# Shaping a Minibinder Interface on an OmpA Family Protein

The target was an OmpA family protein from Inhella, possibly a single domain of it: MKPRPELRLRTLRPLGAALLLALGACSTPLPTEPTGAGLPLAPVEVYEPLRQLGFQRTEEGWLLDLGAQSQFEFGSDSLGSEAMIKLHRIGRALVRLEFAHCRIEGHADEIGSEAFNQQLSERRAHAVARVLLAAGLPPERLQVQGFGKRRPIASNQTDAGRAQNRRVVLIVPAAG

The starting design was a 72-residue minibinder: MEIILIEIIFIIDLRDPQLKQIKKRLKKGESKEELKEYLEKNMKIYKKIFSDYAPELLEGLKNIVLKFIEKN

Backbone model:
């Protein structure tokens, strides 16, 4: 009956929004010249900053699972203040690195229709993307996609498994 | 009102990186037409990602960056 395009002020209840706004509102320009523009970064150099941010090396590159319980509640695409602060720091760090693109994948648990979960997972991925963009990530380097409930990583038969499936994953391909 | 405030903050945070990229591309010798195409491509992405936000704010961002491009 009420589509989401006319945002409900209630959906943005700003428990910590004032804090997040202050952190992101007025930044001095950061020095940016130490990117690996001239030479490919050695794996150790790229590895250490991303690893300290929580990324893990995989075959696809550097992967960060943002965790469902600390990021999104059931049926929600709202980020808490702590998650937004962490994501903003991640975004600032990524801006300093040279990479072809960053992939943002949204996921949902099994509860609900396929269409509902597709839309929810996309909205979750978009919520993360908005913070990374505000941190300075170039839009042309983002690939954003929701996968609905099609890619579970844990059992949908338990509350804990469903919480793990409600997630957003960041993937930074390894520099070659 | 709460939505508007948050959206204003996000737009402020988008502006400076966009202007920095435009300045960098100007120094590399890109034409005004190339800079406007870059901006338009970015605006399409922003409209998708911020689809639930007030579109007037993104249009304002576009106009600020366009004015910078035209002036230089």
């Amino acid at each position: 009956m009420k589509p989401r395009p006319e945002l409900r002020l209630r959906t943005l209840r700003p428990l910590g929004a004032a804090l997040l706004l202050a952190l992101g509102a007025c930044s001095t320009p950061l020095p940016t010249e130490p990117t690996g523009a001239g030479l490919p970064l050695a794996p150790v150099e790229v590895y250490e900053p991303l690893r300290q941010l929580g990324f893990q090396r995989t075959e696809e590159g550097w992967l960060l699972d943002l965790g469902a319980q600390s990021q999104f509640e059931f049926g929600s695409d709202s980020l808490g203040s702590e998650a937004m602060i962490k994501l903003h720091r991640i975004g600032r760090a990524l801006v300093r690195l040279e990479f072809a693109h960053c992939r943002i994948e949204g996921h949902a648990d099994e509860i609900g229709s396929e269409a509902f979960n597709q839309q929810l997972s996309e909205r979750r991925a978009h919520a993360v993307a908005r913070v990374l963009l505000a941190a300075g990530l170039p839009p042309e380097r983002l690939q954003v996609q929701g996968f609905g409930k099609r890619r579970p990583i844990a059992s949908n038969q338990t509350d804990a498994g469903r919480a793990q499936n409600r997630r957003v994953v960041l993937i930074v391909p390894a520099a070659g | 009102m709460e939505i508007i405030l948050i959206e204003i903050i996000f737009i402020i945070d988008l502006r400076d990186p966009q202007l920095k990229q435009i300045k960098k591309r100007l120094k590399k010798g890109e034409s005004k037409e190339e800079l406007k195409e870059y901006l338009e491509k970015n605006m399409k992405i922003y409209k998708k990602i911020f689809s639930d936000y007030a579109p007037e704010l993104l249009e304002g961002l576009k106009n600020i960056v366009l004015k910078f491009i035209e002036k230089n």

The site comprised a target helix bearing H126, A129, R130, L133 and A134, the following loop from G136 to E140, and nearby residues including M84 and V144. The binder approached it with two helices, presenting F10, D13, L14 and P17 from helix 1 and Y38, N42, I45, Y46, I49 and F50 from helix 2. All structures and binding effects described here, however plausible, were computed rather than measured.

## Helix 1 and the target loop

Modeling suggested that, upon Q21L, the starting binder gained affinity for the target. Q21 had made no persistent contact, whereas the leucine rested against target P138. A proline ring offers a nonpolar surface, which probably suited leucine better than a polar amide. The binder also shifted, and its F50 lost contact with target L133. This design became the current lead.

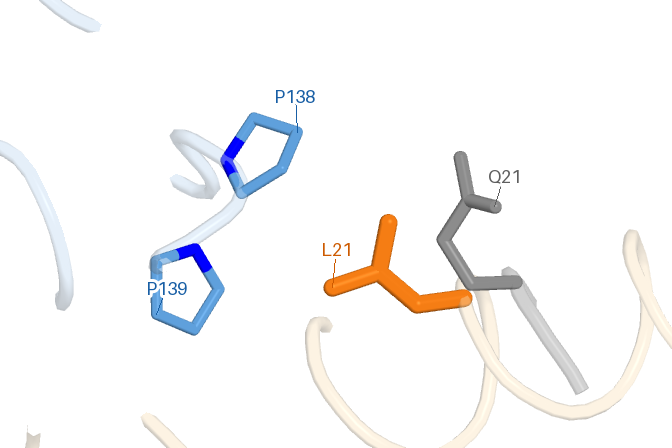
Binder substitution Q21L, with the old side chain in gray, the new one in orange, and target P138 and P139 in blue. These views use one predicted model apiece and draw its polar contacts as dashes; only those that persist from model to model count as bonds in the text.

In silico, D13N+Q18R lowered affinity sharply. In the current lead, D13 lay against target A134 and Q18 grazed target P139; with both replaced, the binder could not be placed reliably. The pair removed a negative charge and added a long, positive side chain near a largely nonpolar surface, but neither change could be blamed individually. Both were discarded.

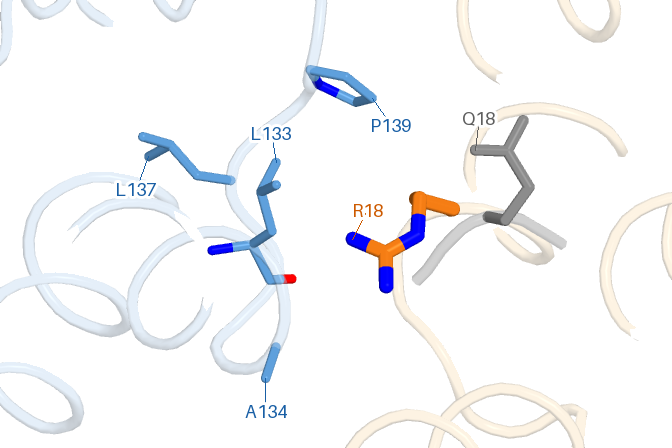
Binder substitution Q18R, overlaid on the earlier design's pose, with target L133, A134, L137 and P139.

## The end of helix 2

The predicted outcome for K48S+F50E, compared with the current lead, was a large loss. Binder K48 had only brushed target E122, H126 and V144, while F50 had packed against target R130. No dependable binding arrangement emerged, and the pair was dropped. Glutamate can pair with arginine, but this position may instead have needed a ring to lie along it. The accompanying K48S left that inference uncertain.

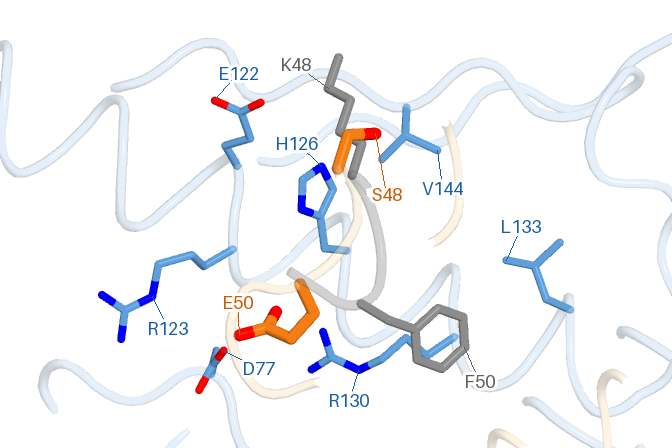
Binder substitutions K48S+F50E, overlaid on the earlier design's pose, with target residues including E122, H126, R130 and L133.

F50Y was likely detrimental to binding, as modeled against the current lead, and was not kept. The tyrosine still lay against target R130, but binder F10 lost its contacts with target R130 and V131. Tyrosine differs from phenylalanine only by a hydroxyl, so accommodating that polar group apparently disturbed the neighboring packing.

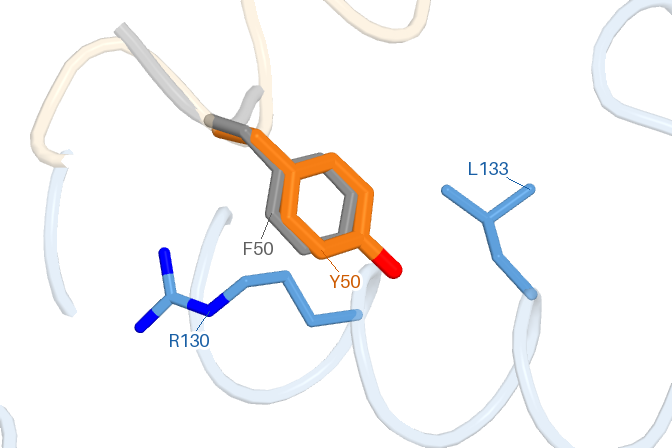
Binder substitution F50Y beside target R130 and L133, with the old binder superimposed on the new pose.

## Helix 1 opposite target A134 and P138

Modeling indicated that the binder gained affinity upon D13S+L21Y. Serine kept the aspartate's contact with target A134 without placing a charge beside that nonpolar residue. Tyrosine preserved the packing against target P138 and added a hydrogen bond to the backbone of target G136. Either change could have helped, and both were carried forward in the current lead.

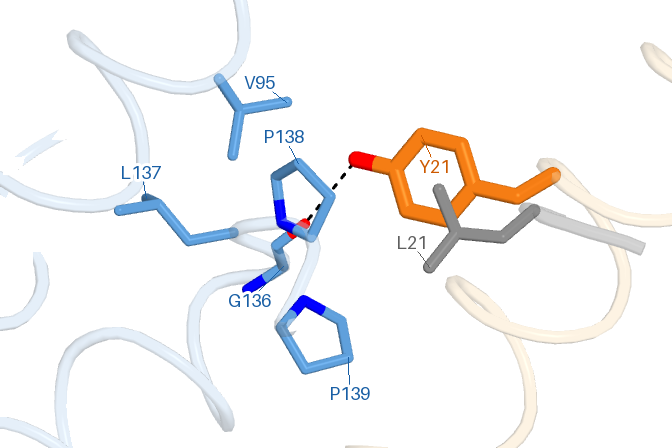
Binder substitution L21Y with target V95, G136, L137, P138 and P139.

In silico, the reversion Y21L left affinity about the same. Leucine still covered target P138, although the hydrogen bond to target G136 disappeared, the binder shifted, and its K48 left target H126. Because this design retained S13, it suggested that D13S had supplied much of the preceding gain and that the hydrogen bond added little overall. The current lead kept Y21.

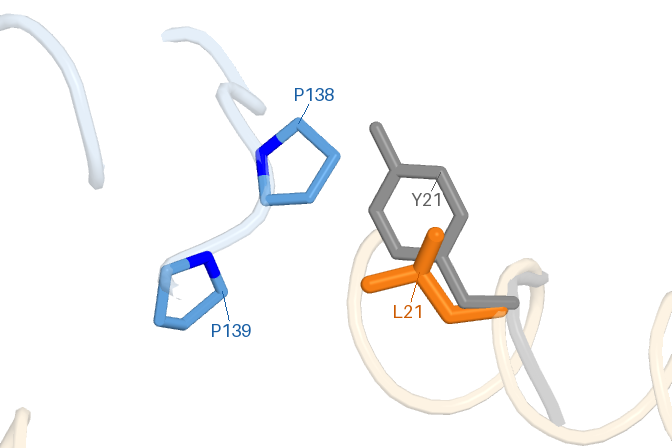
Binder substitution Y21L beside target P138 and P139, with the old binder superimposed on the new pose.

## The surface around target R130 and L133

For Y46K, the computed outcome against the current lead was a large loss. Binder Y46 had bridged target L133 and P139, spanning helix and loop, and the lysine design had no reliable placement. A flexible, charged side chain was presumably a poor replacement for a broad ring between nonpolar residues. Y46 was retained.

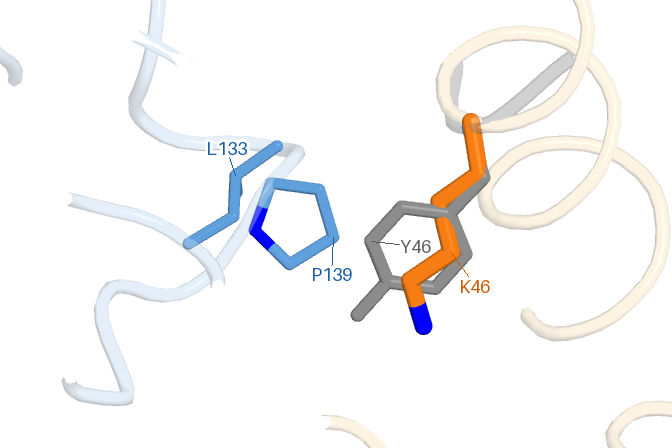
Binder substitution Y46K, overlaid on the earlier design's pose, with target L133 and P139.

I45L+I49M was predicted to be strongly detrimental relative to the current lead. Binder I45 had touched target P139, while I49 had nestled among target H126, A129, R130, L133 and V144, with a backbone hydrogen bond to R130. The new design yielded no trustworthy complex and was set aside. Both replacements were hydrophobic, so the branched shape of isoleucine may have mattered at one or both positions.

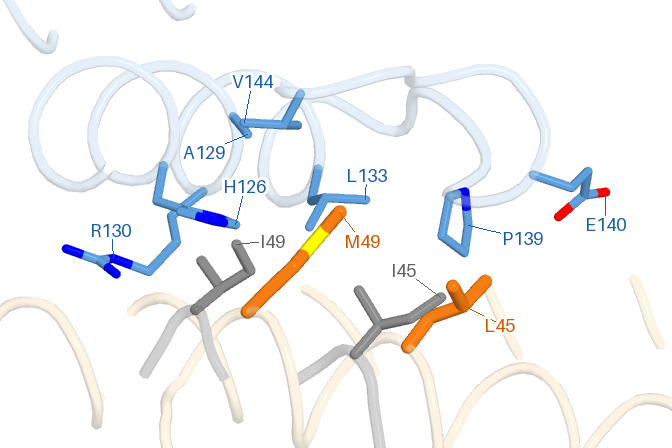
Binder substitutions I45L+I49M with target residues including H126, R130, L133, P139 and V144.

Modeling suggested that, upon I49E, the binder lost much of its affinity. Isoleucine had filled the space between the target helix and target V144, whereas glutamate gave no convincing bound position. Burying a carboxylate is costly because it must shed water, and nearby target R130 apparently could not compensate. I49 stayed in the current lead.

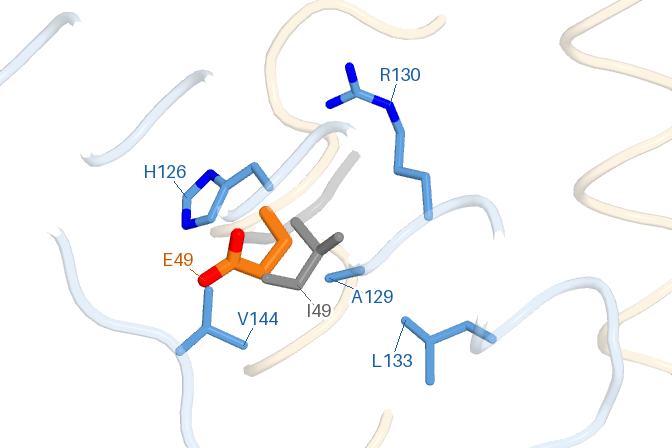
Binder substitution I49E, overlaid on the earlier design's pose, with target H126, A129, R130, L133 and V144.

In silico, F10A greatly lowered affinity. In the current lead, F10 covered target R130, V131 and A134; with alanine, the binder's placement became uncertain. A methyl group probably could not reach across the stretch of helix that the ring had covered. The substitution was rejected.

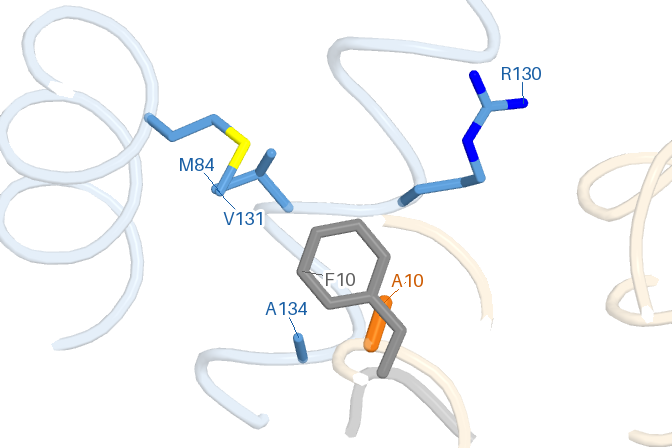
Binder substitution F10A with target M84, R130, V131 and A134.

## From target G136 back along the helix

The predicted binding outcome for P17A, with the current lead as the comparison, was a gain. Proline had packed against target G136, which alanine only skimmed. Elsewhere, binder F50 regained target L133, and binder Y53 lost its hydrogen bond to target R130. The local contact did not explain the gain, but proline distorts helices, and alanine may have let helix 1 settle more favorably. This design became the current lead.

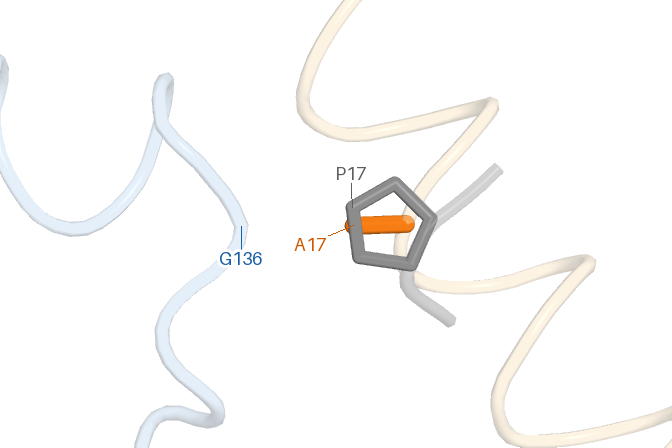
Binder substitution P17A beside target G136.

On this new background, F50Y was predicted to be detrimental to binding. Tyrosine kept the ring's contacts with target R130 and L133 and formed a hydrogen bond to the R130 backbone, while the binder shifted. The new bond apparently did not repay the cost of accommodating the hydroxyl, consistent with the earlier result at this position. F50 remained.

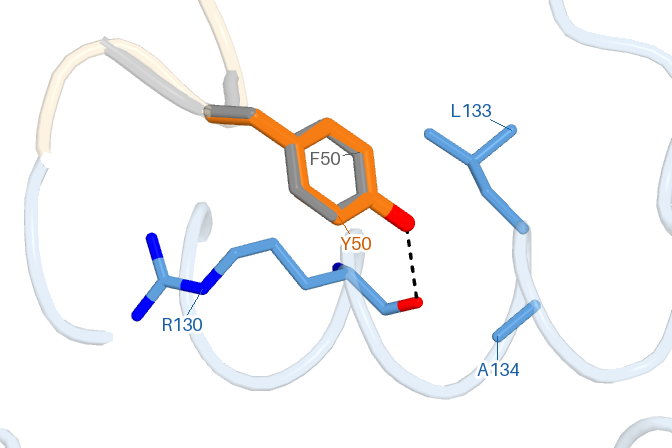
Binder substitution F50Y beside target R130, L133 and A134, with the old binder superimposed on the new pose.

Modeling suggested that the binder retained its affinity upon K48R. Lysine had lain against target H126, whereas arginine made only glancing contact. The positive charge was conserved, and close packing here seemed to contribute little. The current lead kept K48.

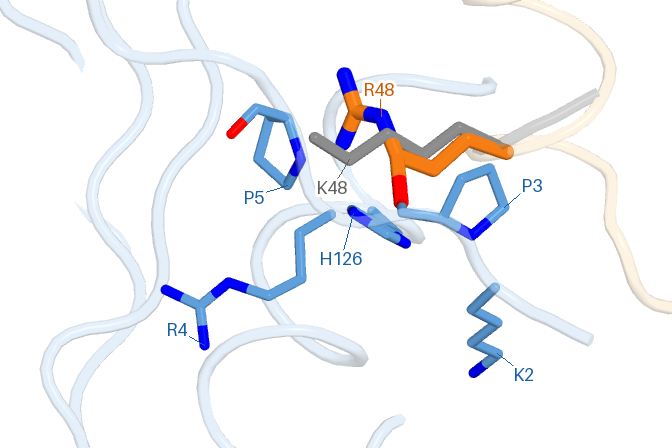
Binder substitution K48R with target H126, K2, P3, R4 and P5.

In silico, L19I+F50Y lowered affinity. Binder position 19 made no lasting target contact with either side chain. Y50 again preserved the packing against target R130 and L133 and bonded to the R130 backbone, and again the binder moved. The resemblance to F50Y alone pointed to tyrosine as the cause, with no rescue by L19I. Neither was adopted.

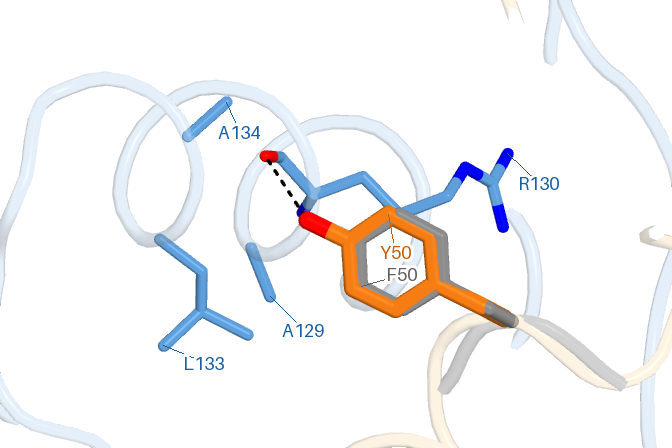
Binder substitution F50Y beside target A129, R130, L133 and A134, with the old binder superimposed on the new pose.

## Helix 2 opposite target P139 and E140

The computed outcome for N42L, set against the current lead, was a large loss. Asparagine had rested on target P139, but no reliable complex was obtained with leucine. That contact alone did not explain the result, since leucine ordinarily suits a proline surface. The flat, polar amide may have fitted better or supported the binder's own structure. N42 was kept.

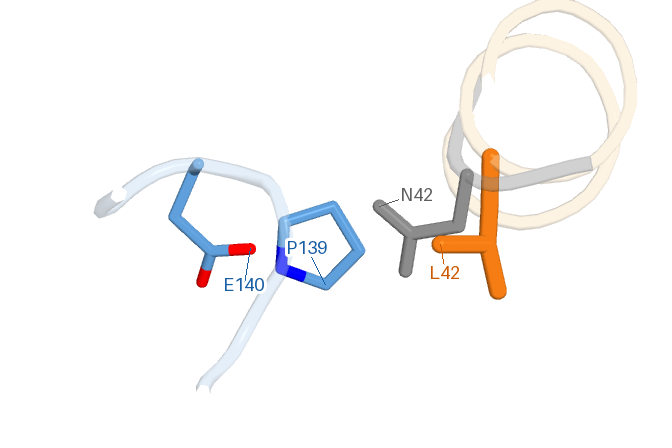
Binder substitution N42L, overlaid on the earlier design's pose, with target P139 and E140.

Y38L+I45L was predicted to be strongly detrimental relative to the current lead. As before, binder residue 38 grazed target E140 and residue 45 lay against target P139. Elsewhere, binder Y21 traded its hydrogen bond to target G136 for bonding and packing with E140, binder R25 formed a salt bridge to E140, and binder F50 lost target L133. The new polar contacts apparently did not offset the disruption. I45L had now appeared in two large predicted losses, although never alone, and the pair was discarded.

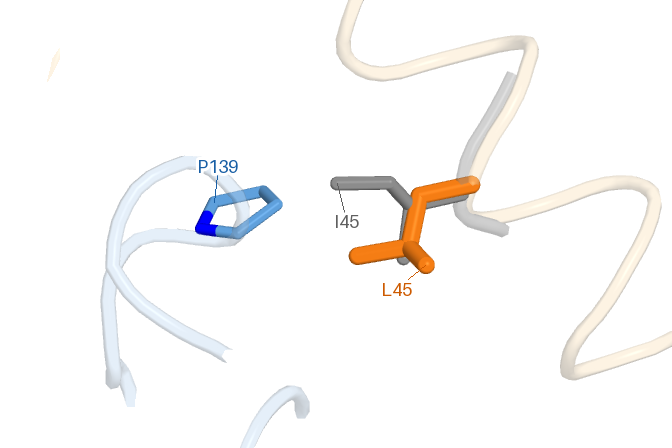
Binder substitution I45L beside target P139, with the old binder superimposed on the new pose.

## The whole interface

The best design carried D13S+P17A+Q21Y relative to the start: MEIILIEIIFIISLRDAQLKYIKKRLKKGESKEELKEYLEKNMKIYKKIFSDYAPELLEGLKNIVLKFIEKN

It was predicted to bind far better than the starting design, and its interface was modeled with confidence.

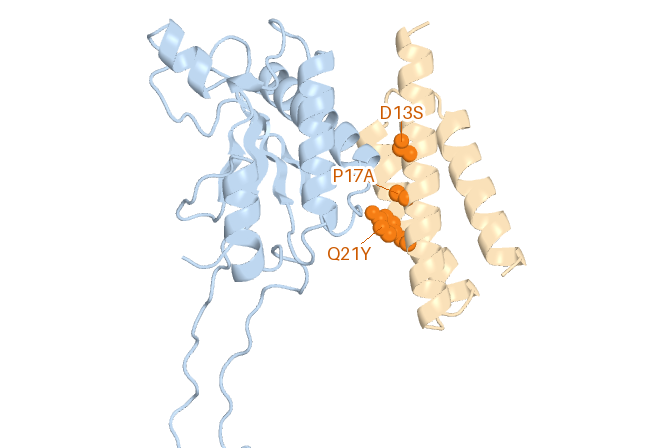
The final complex, with the target in pale blue, the binder in pale orange, and side chains that differ from the start as orange spheres.

The predictions favored a binder that covered the target helix and loop with well-fitted, mostly nonpolar side chains: a large ring at position 10 over target R130, V131 and A134, tyrosine at 46 between target L133 and P139, isoleucine at 49 between the target helix and V144, and phenylalanine at 50 against target R130 and L133. Beside target P139, they favored keeping binder N42 and, less certainly, I45. Along helix 1, they preferred a small, uncharged serine at 13, alanine over proline at 17, and leucine or tyrosine at 21 against target P138. Binder position 48 accepted lysine or arginine.

The predictions disfavored the charged replacements at binder positions 46 and 49, truncation at 10, leucine at 42 and a hydroxyl at 50. Added hydrogen bonds and salt bridges did not reliably improve predicted binding, which appeared to depend more on preserving the fit of the packed side chains.